# Mutating a minibinder against a PII-uridylyltransferase/glutamine-synthetase adenylyltransferase domain

A glutamate near the start of a helix marks this site, with leucine and tyrosine side chains close by and several arginines around the edges. The target is a PII-uridylyltransferase/glutamine-synthetase adenylyltransferase domain-containing protein from unclassified Deltaproteobacteria, and the binder has 94 residues. All structures and outcomes here come from computation, and none from measurement.

Target sequence: MNLEECSNLPGWELVEKGICDLRDGRLTEHSWLVTCAVTRLRALGLEIPNAEAGSTEAELQLYRLLVSSEVSDPYYRYNSMLRRLVSFEQALEAVVWRERRAAASDRPELASVQSS

Starting binder: NESKKEEKILEWLEGIVKSFKKKWDSDDDDEDKSSSDFKTLKKMFKSLGLDISEKTIYEILVMINGEIRRASDEGDSDEEVVASAFKLFMKFLK

Folding the sequences together gives this model.
């Protein structure tokens, strides 16, 4: 998976910033947002450094950071950021499935060798 | 009594889990969802006679959403998701 394939997907601006922050060891709104979905994003082919998979603490840390930043309506902002993340995940999944279908069409016997 | 309170909590969590799945298909308004979540949980706590601060209500909502998301992303059944979320929720009440 390369970055150019992701750059046109909805929500990429949040995810890219979160990955950059994680790479730098920075704990930010965007790093916690990406950490919330790290298992799913890695399964879809993204390289995500320095994030603990399977943690439910990431959503609470994101919310607490929004509260401490004094944004108006932190729970609304939290839900809005998660909705954009879900949009990105769904768009990325569609790209991944499209690529897998194309590859399977080129080598159908290889793609089905584990069947029954 | 305690078993009646637990039953109300489980019914609420089952509704939250169903609503989470609808998030994936809905293009609706984050404003209405966010307000509805808070009001529903606040009403449920009042009906149970529990005096829970607004700060704690929001943190419970966030932690429950996170557990539902984690378990759903891993393919757990709705029953497993509800059970996981219930265990977490009961920790907040203690």
């Amino acid at each position: 998976m390369n970055l150019e394939e992701c750059s046109n997907l909805p929500g990429w601006e949040l995810v890219e910033k979160g990955i950059c922050d994680l790479r730098d060891g920075r704990l930010t709104e965007h790093s916690w947002l990406v950490t919330c979905a790290v298992t799913r994003l890695r399964a879809l082919g993204l390289e995500i450094p320095n994030a603990e998979a399977g943690s439910t603490e990431a959503e609470l840390q994101l919310y607490r950071l929004l509260v401490s930043s004094e944004v108006s309506d932190p729970y609304y902002r939290y839900n809005s950021m998660l909705r954009r993340l879900v949009s990105f995940e769904q768009a990325l999944e569609a790209v991944v499935w499209r690529e897998r279908r194309a590859a399977a069409s080129d080598r159908p016997e290889l793609a089905s060798v584990q069947s029954s | 009594n305690e078993s009646k309170k637990e039953e109300k909590i489980l019914e609420w969590l089952e509704g939250i889990v169903k609503s989470f799945k609808k998030k994936w298909d809905s293009d609706d308004d984050d404003e209405d969802k966010s307000s509805s979540d808070f009001k529903t949980l606040k009403k449920m706590f009042k009906s149970l006679g529990l005096d829970i601060s607004e700060k704690t209500i929001y943190e419970i909502l966030v932690m429950i959403n996170g557990e539902i998301r984690r378990a759903s992303d891993e393919g757990d059944s709705d029953e497993e998701v509800v059970a996981s979320a219930f265990k977490l929720f009961m920790k907040f009440l203690k």

Initially, binder helix 3 lies against target L60, Y63, Y75 and Y78, while helix 1 and the following loop reach target R83, V86 and Q90. Each mutant is built from the incumbent, the best design so far, and compared with it. Mutations always refer to the binder, and both chains have an E59.

## D37->A + E59->L

Binder D37 hydrogen-bonds to target Y75, while binder E59 rests on target L60 and Y63 and pairs with R64. The mutant is predicted to be deleterious. A37 makes no stable contact, L59 keeps only Y63, and binder D30 loses its salt bridge to target R83. Losing these polar interactions probably explains the decline.

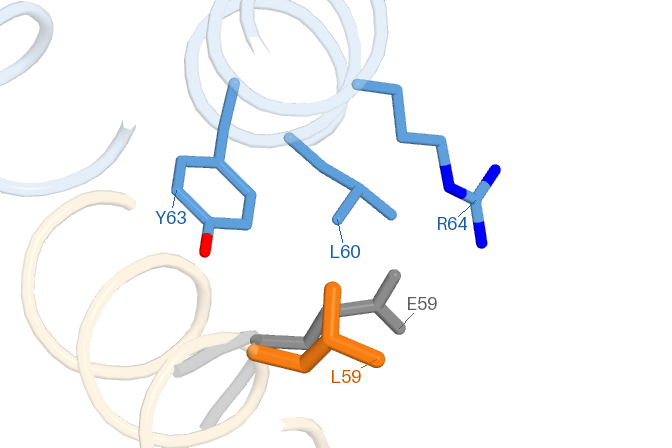
E59->L beside target L60, Y63 and R64, with the old side chain gray, the new one orange and target residues blue. Each close-up shows one of several predicted models, with close polar atoms joined by dashes; the text follows the consensus of the predictions, so the two can differ.

## Y58->M + R70->H

Binder Y58 lies against target Y63 and Y75, and R70 against target G54 and T56. The predicted effect is strongly negative. M58 keeps both tyrosines, and H70 adds a hydrogen bond to the target S55 backbone. Binder D30 loses target Y76 and R83, but the local contacts do not explain so large a drop.

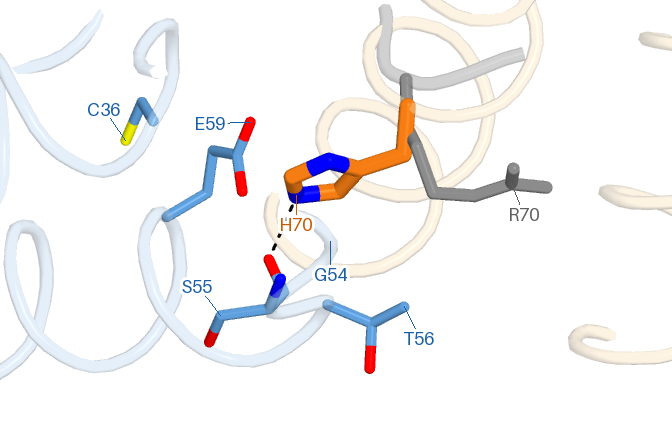
R70->H with target G54, S55, T56 and E59.

## E31->F + G66->D

Binder E31 touches target Y76, and the backbone of G66 hydrogen-bonds to target E59. This pair is predicted to be highly deleterious, and no reliable binding mode emerges. An aspartate at 66 could crowd and repel target E59, although F31 may also contribute.

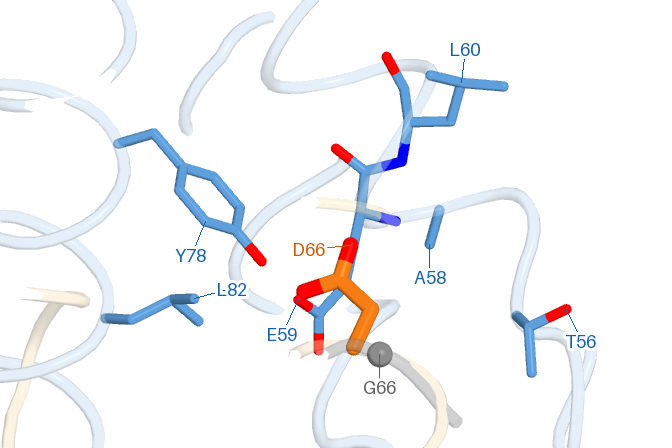
G66->D on the incumbent's pose, near target T56, E59 and L60.

## Y58->M + V62->Y

Binder Y58 contacts target Y63 and Y75, while V62 sits among target E59, L60, Y63, Y75 and Y78. The predicted effect is positive, and this mutant becomes the incumbent.

M58 keeps its partners, and Y62 retains all but Y75. The binder shifts, bringing its W24 against target A37, R40 and L85, while its D30 and E31 leave target Y76. The larger ring at 62 may suit the aromatic patch and reposition helix 1, but neither mutation is tested alone.

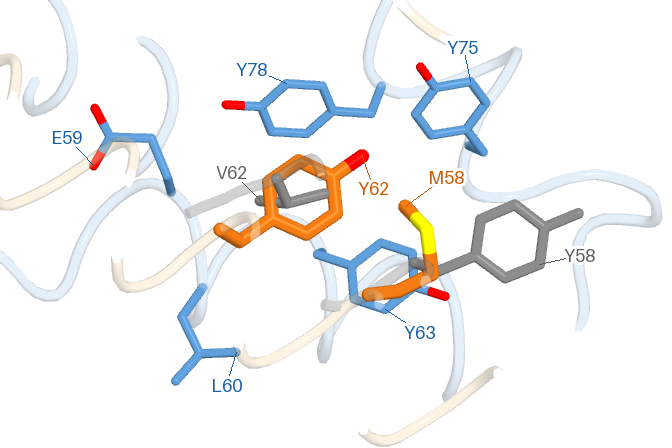
V62->Y and Y58->M among target E59, L60, Y63, Y75 and Y78.

## F20->Y + D73->L

Binder F20 has no lasting target contact, whereas D73 hydrogen-bonds to target T39. The mutant is predicted to be strongly deleterious and cannot be placed with confidence. Leucine cannot make that hydrogen bond, and the hydroxyl of Y20 might disturb the binder's own packing.

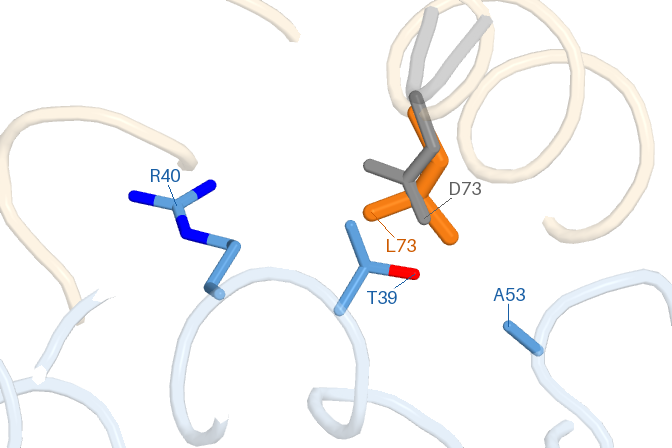
D73->L on the incumbent's pose, near target T39, R40 and A53.

## S34->E + R69->H

Binder S34 hydrogen-bonds to target Y75 and N79. Binder R69 bonds to the backbones of target C36 and S55 and pairs with target E59. The predicted effect is sharply negative, with no dependable pose. Histidine is shorter than arginine and mostly uncharged, so it probably cannot sustain this network. Glutamate may also be too large for position 34.

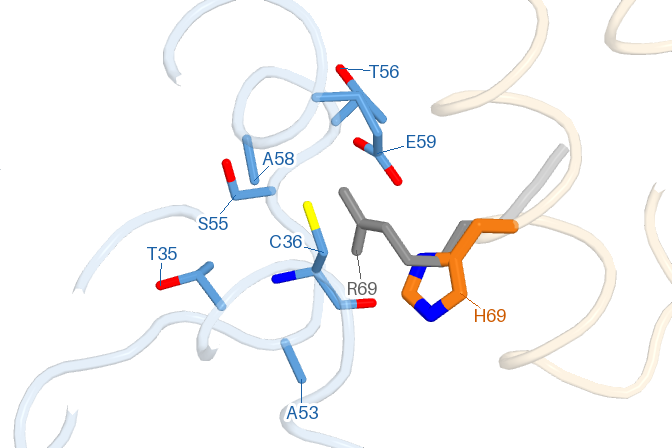
R69->H on the incumbent's pose, near target C36, S55 and E59.

## K23->E + E67->K

Binder K23 leans on target L82, and E67 only grazes target T56. Together the charge reversals are predicted to be very deleterious, leaving the binder's position uncertain. Such sparse contacts offer little explanation.

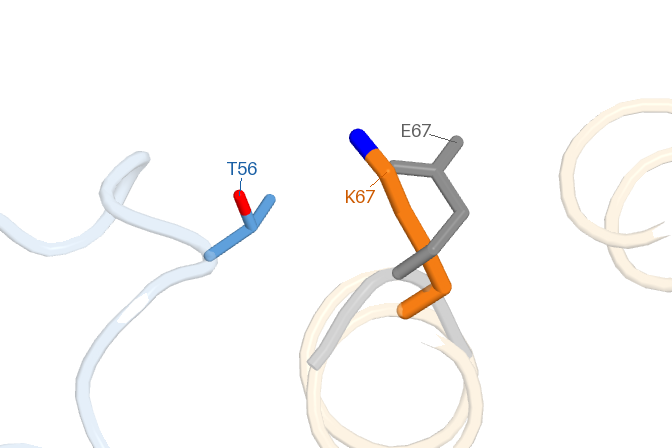
E67->K on the incumbent's pose, beside target T56.

## F20->W + E59->W

Binder F20 makes no consistent target contact, while binder E59 touches target L60 and Y63 and forms a salt bridge with R64. The predicted effect is large and negative, and the complex has no trustworthy model. W59 cannot pair with the arginine, and either bulky ring might be hard to accommodate.

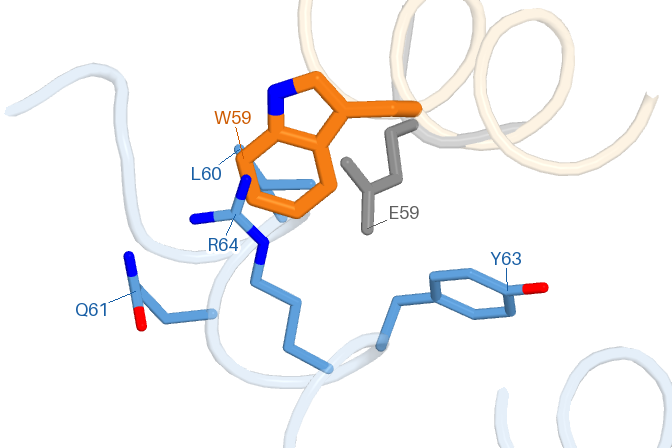
E59->W on the incumbent's pose, near target L60, Y63 and R64.

## F20->W + E67->R

Binder F20 has no stable target partner, and E67 brushes target T56. This mutant is predicted to be strongly deleterious. W20 still has no partner, and R67 only skims target S55, T56 and E59. The pose shifts so that binder R70 pairs with target E59, but binder W24 loses target A37, R40 and L85. The new polar contacts apparently cannot make up for that packing.

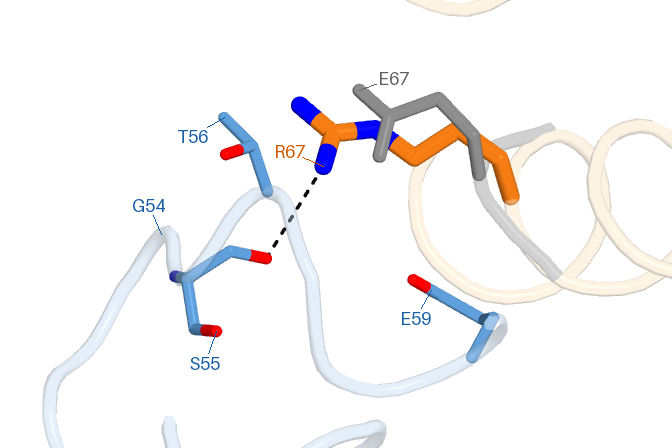
E67->R near target S55, T56 and E59, with the old binder laid onto the new pose.

## D27->G + I64->L

Binder D27, in the loop after helix 1, lightly touches target Q90, and I64 has no persistent target contact. The pair is predicted to be beneficial, and both mutations carry forward.

G27 just reaches target V86 and Q90, L64 stays off the interface, and binder S34 loses hydrogen bonds to target Y75 and N79. The contacts do not explain the gain. Glycine may ease the loop's turn, or leucine may favor the helix.

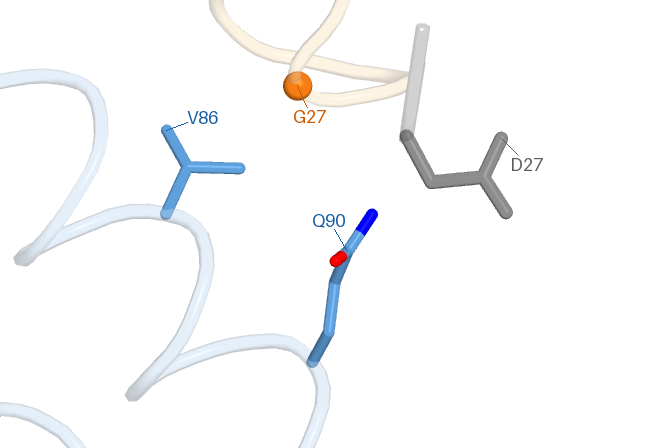
D27->G beside target V86 and Q90.

## Y62->W + E67->D

Binder Y62 nestles against target E59, L60, Y63 and Y78, while E67 makes marginal contact with target T56. The predicted effect is strongly negative, and no convincing pose remains. Tryptophan may exceed the space that holds valine or tyrosine, and aspartate, a poor helix former, could weaken helix 3.

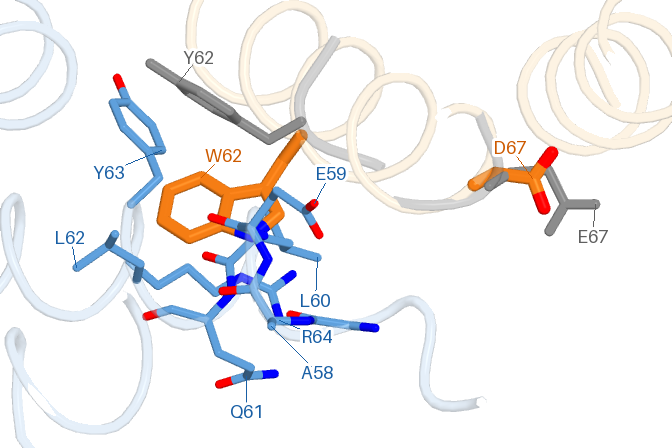
Y62->W and E67->D on the incumbent's pose, near target E59, L60 and Y63.

## E59->R + R69->N

Binder E59 pairs with target R64, and binder R69 pairs with target E59 while bonding to the target backbone at C36 and S55. The mutant is predicted to be highly deleterious, with its placement unresolved. R59 would face a like charge, and N69 lacks arginine's reach and charge, so both salt bridges are presumably lost.

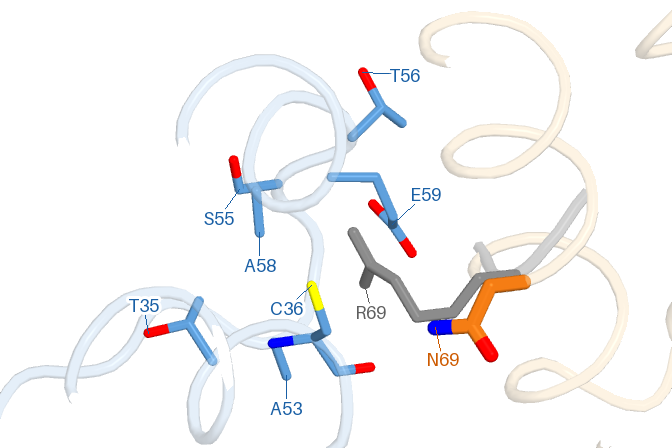
R69->N on the incumbent's pose, near target C36, S55 and E59.

## W24->F + K33->S

Binder W24 fits among target C36, A37, R40, L82 and L85, and K33 grazes target Y75. The predicted effect is negative. F24 loses C36 and L85, and S33 has no stable contact, although binder D25 gains a salt bridge to target R40. The smaller ring probably fills this pocket less well.

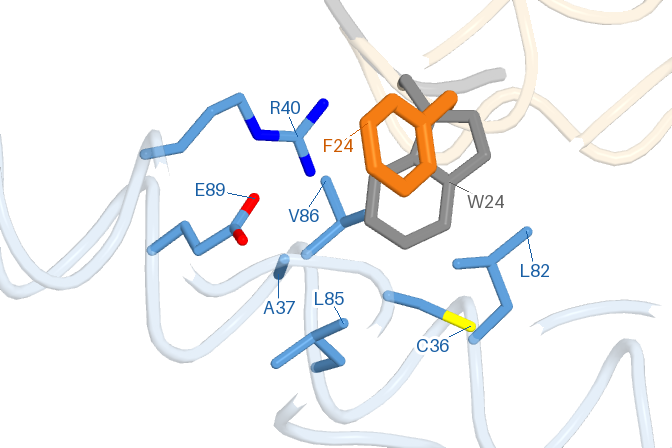
W24->F among target C36, A37, R40, L82 and L85.

## E59->L + N65->L

Binder E59 contacts target L60, Y63 and R64, while N65 lies at the fringe of target E59. The two leucines are predicted to be strongly deleterious. The binder adopts a different pose, with L59 against target Y63, L66, P74, Y75 and Y78, and L65 without a steady partner. This suggests that the salt bridge to R64 helps set the orientation.

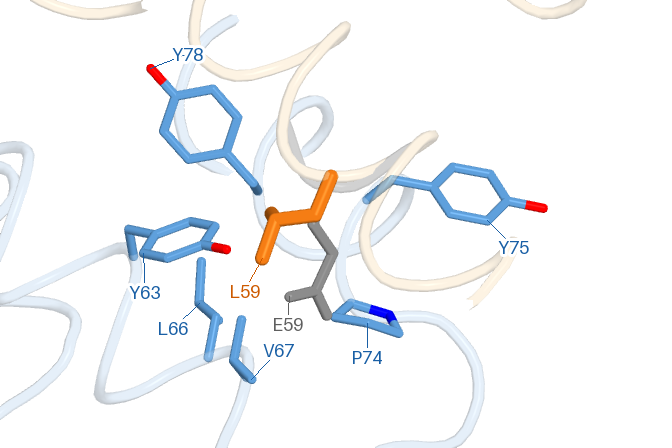
E59->L near target Y63, L66, P74, Y75 and Y78, with the old binder laid onto the new pose.

## G27->Y + M58->Y

Binder G27 lightly touches target V86 and Q90, and M58 rests on target Y63 and Y75. The mutant is predicted to be deleterious. Y58 keeps the same partners, Y27 only brushes target R83, V86 and Q90, and binder D29 loses its salt bridge to R83. The loop may need glycine's flexibility, though restoring Y58 could also matter.

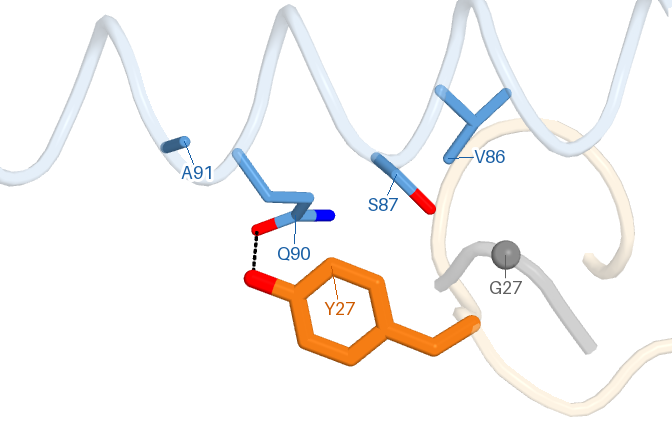
G27->Y beside target V86, S87, Q90 and A91.

## K23->Q + N65->D

Binder K23 lies against target L82, and N65 just touches target E59. The predicted effect is positive, and the mutant replaces the incumbent.

Q23 keeps L82 and adds a hydrogen bond to target N79, while D65 settles against target E59. Binder D73 gains a salt bridge to target R40, and binder W24 reaches target E89 but loses its backbone bond to R40. Neutral glutamine plausibly suits this spot better than either charged residue tried. An aspartate beside a glutamate is harder to rationalize, and the credit cannot be divided.

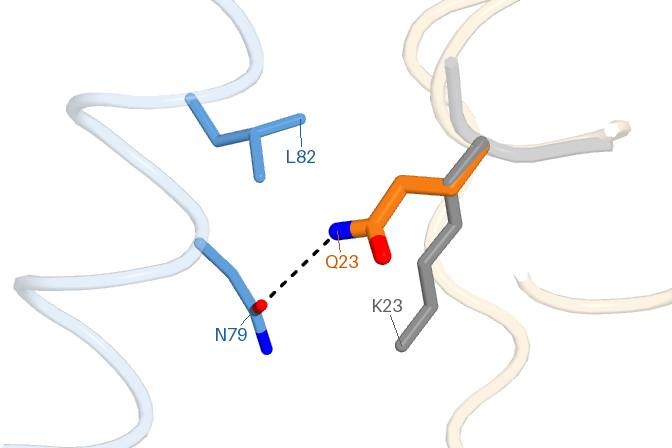
K23->Q beside target N79 and L82.

## The resulting design

The best design carries K23->Q + D27->G + Y58->M + V62->Y + I64->L + N65->D. It is predicted to be far better than the start, with a confidently modelled interface.

Its sequence: NESKKEEKILEWLEGIVKSFKKQWDSGDDDEDKSSSDFKTLKKMFKSLGLDISEKTIMEILYMLDGEIRRASDEGDSDEEVVASAFKLFMKFLK

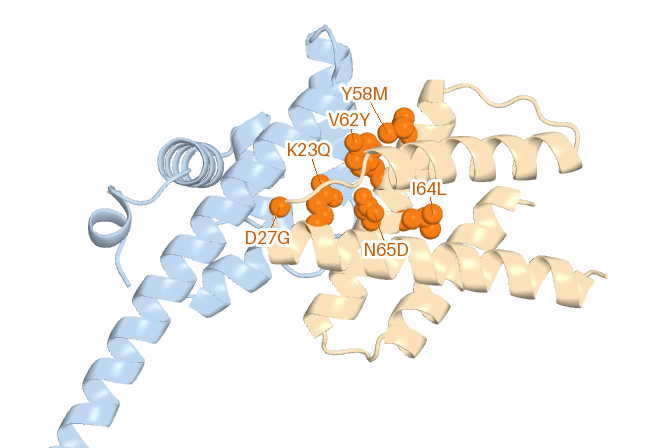
The final complex, with the target pale blue, the binder pale orange and side chains that differ from the start as orange spheres.

## What this target wants

The predictions favor two packed patches, though paired mutations make each positional preference an inference. Binder W24 fills the pocket lined by target C36, A37, R40, L82, L85 and V86. Binder Y62 and M58 cover the patch formed by target L60, Y63, Y75 and Y78.

Around these, the models favor complementary charges: binder E59 for target R64, binder R69 for target E59, and binder D73 and D29 for target R40 and R83. They also favor glutamine at binder position 23, a small polar residue at 34, and glycine at 27 and 66.

The predictions argue against trading those charges for hydrophobic side chains, shortening binder R69 or R70, shrinking W24 or enlarging Y62. Every mutant altering binder F20 or E67 also fares badly, so having few target contacts does not make a position safe to change.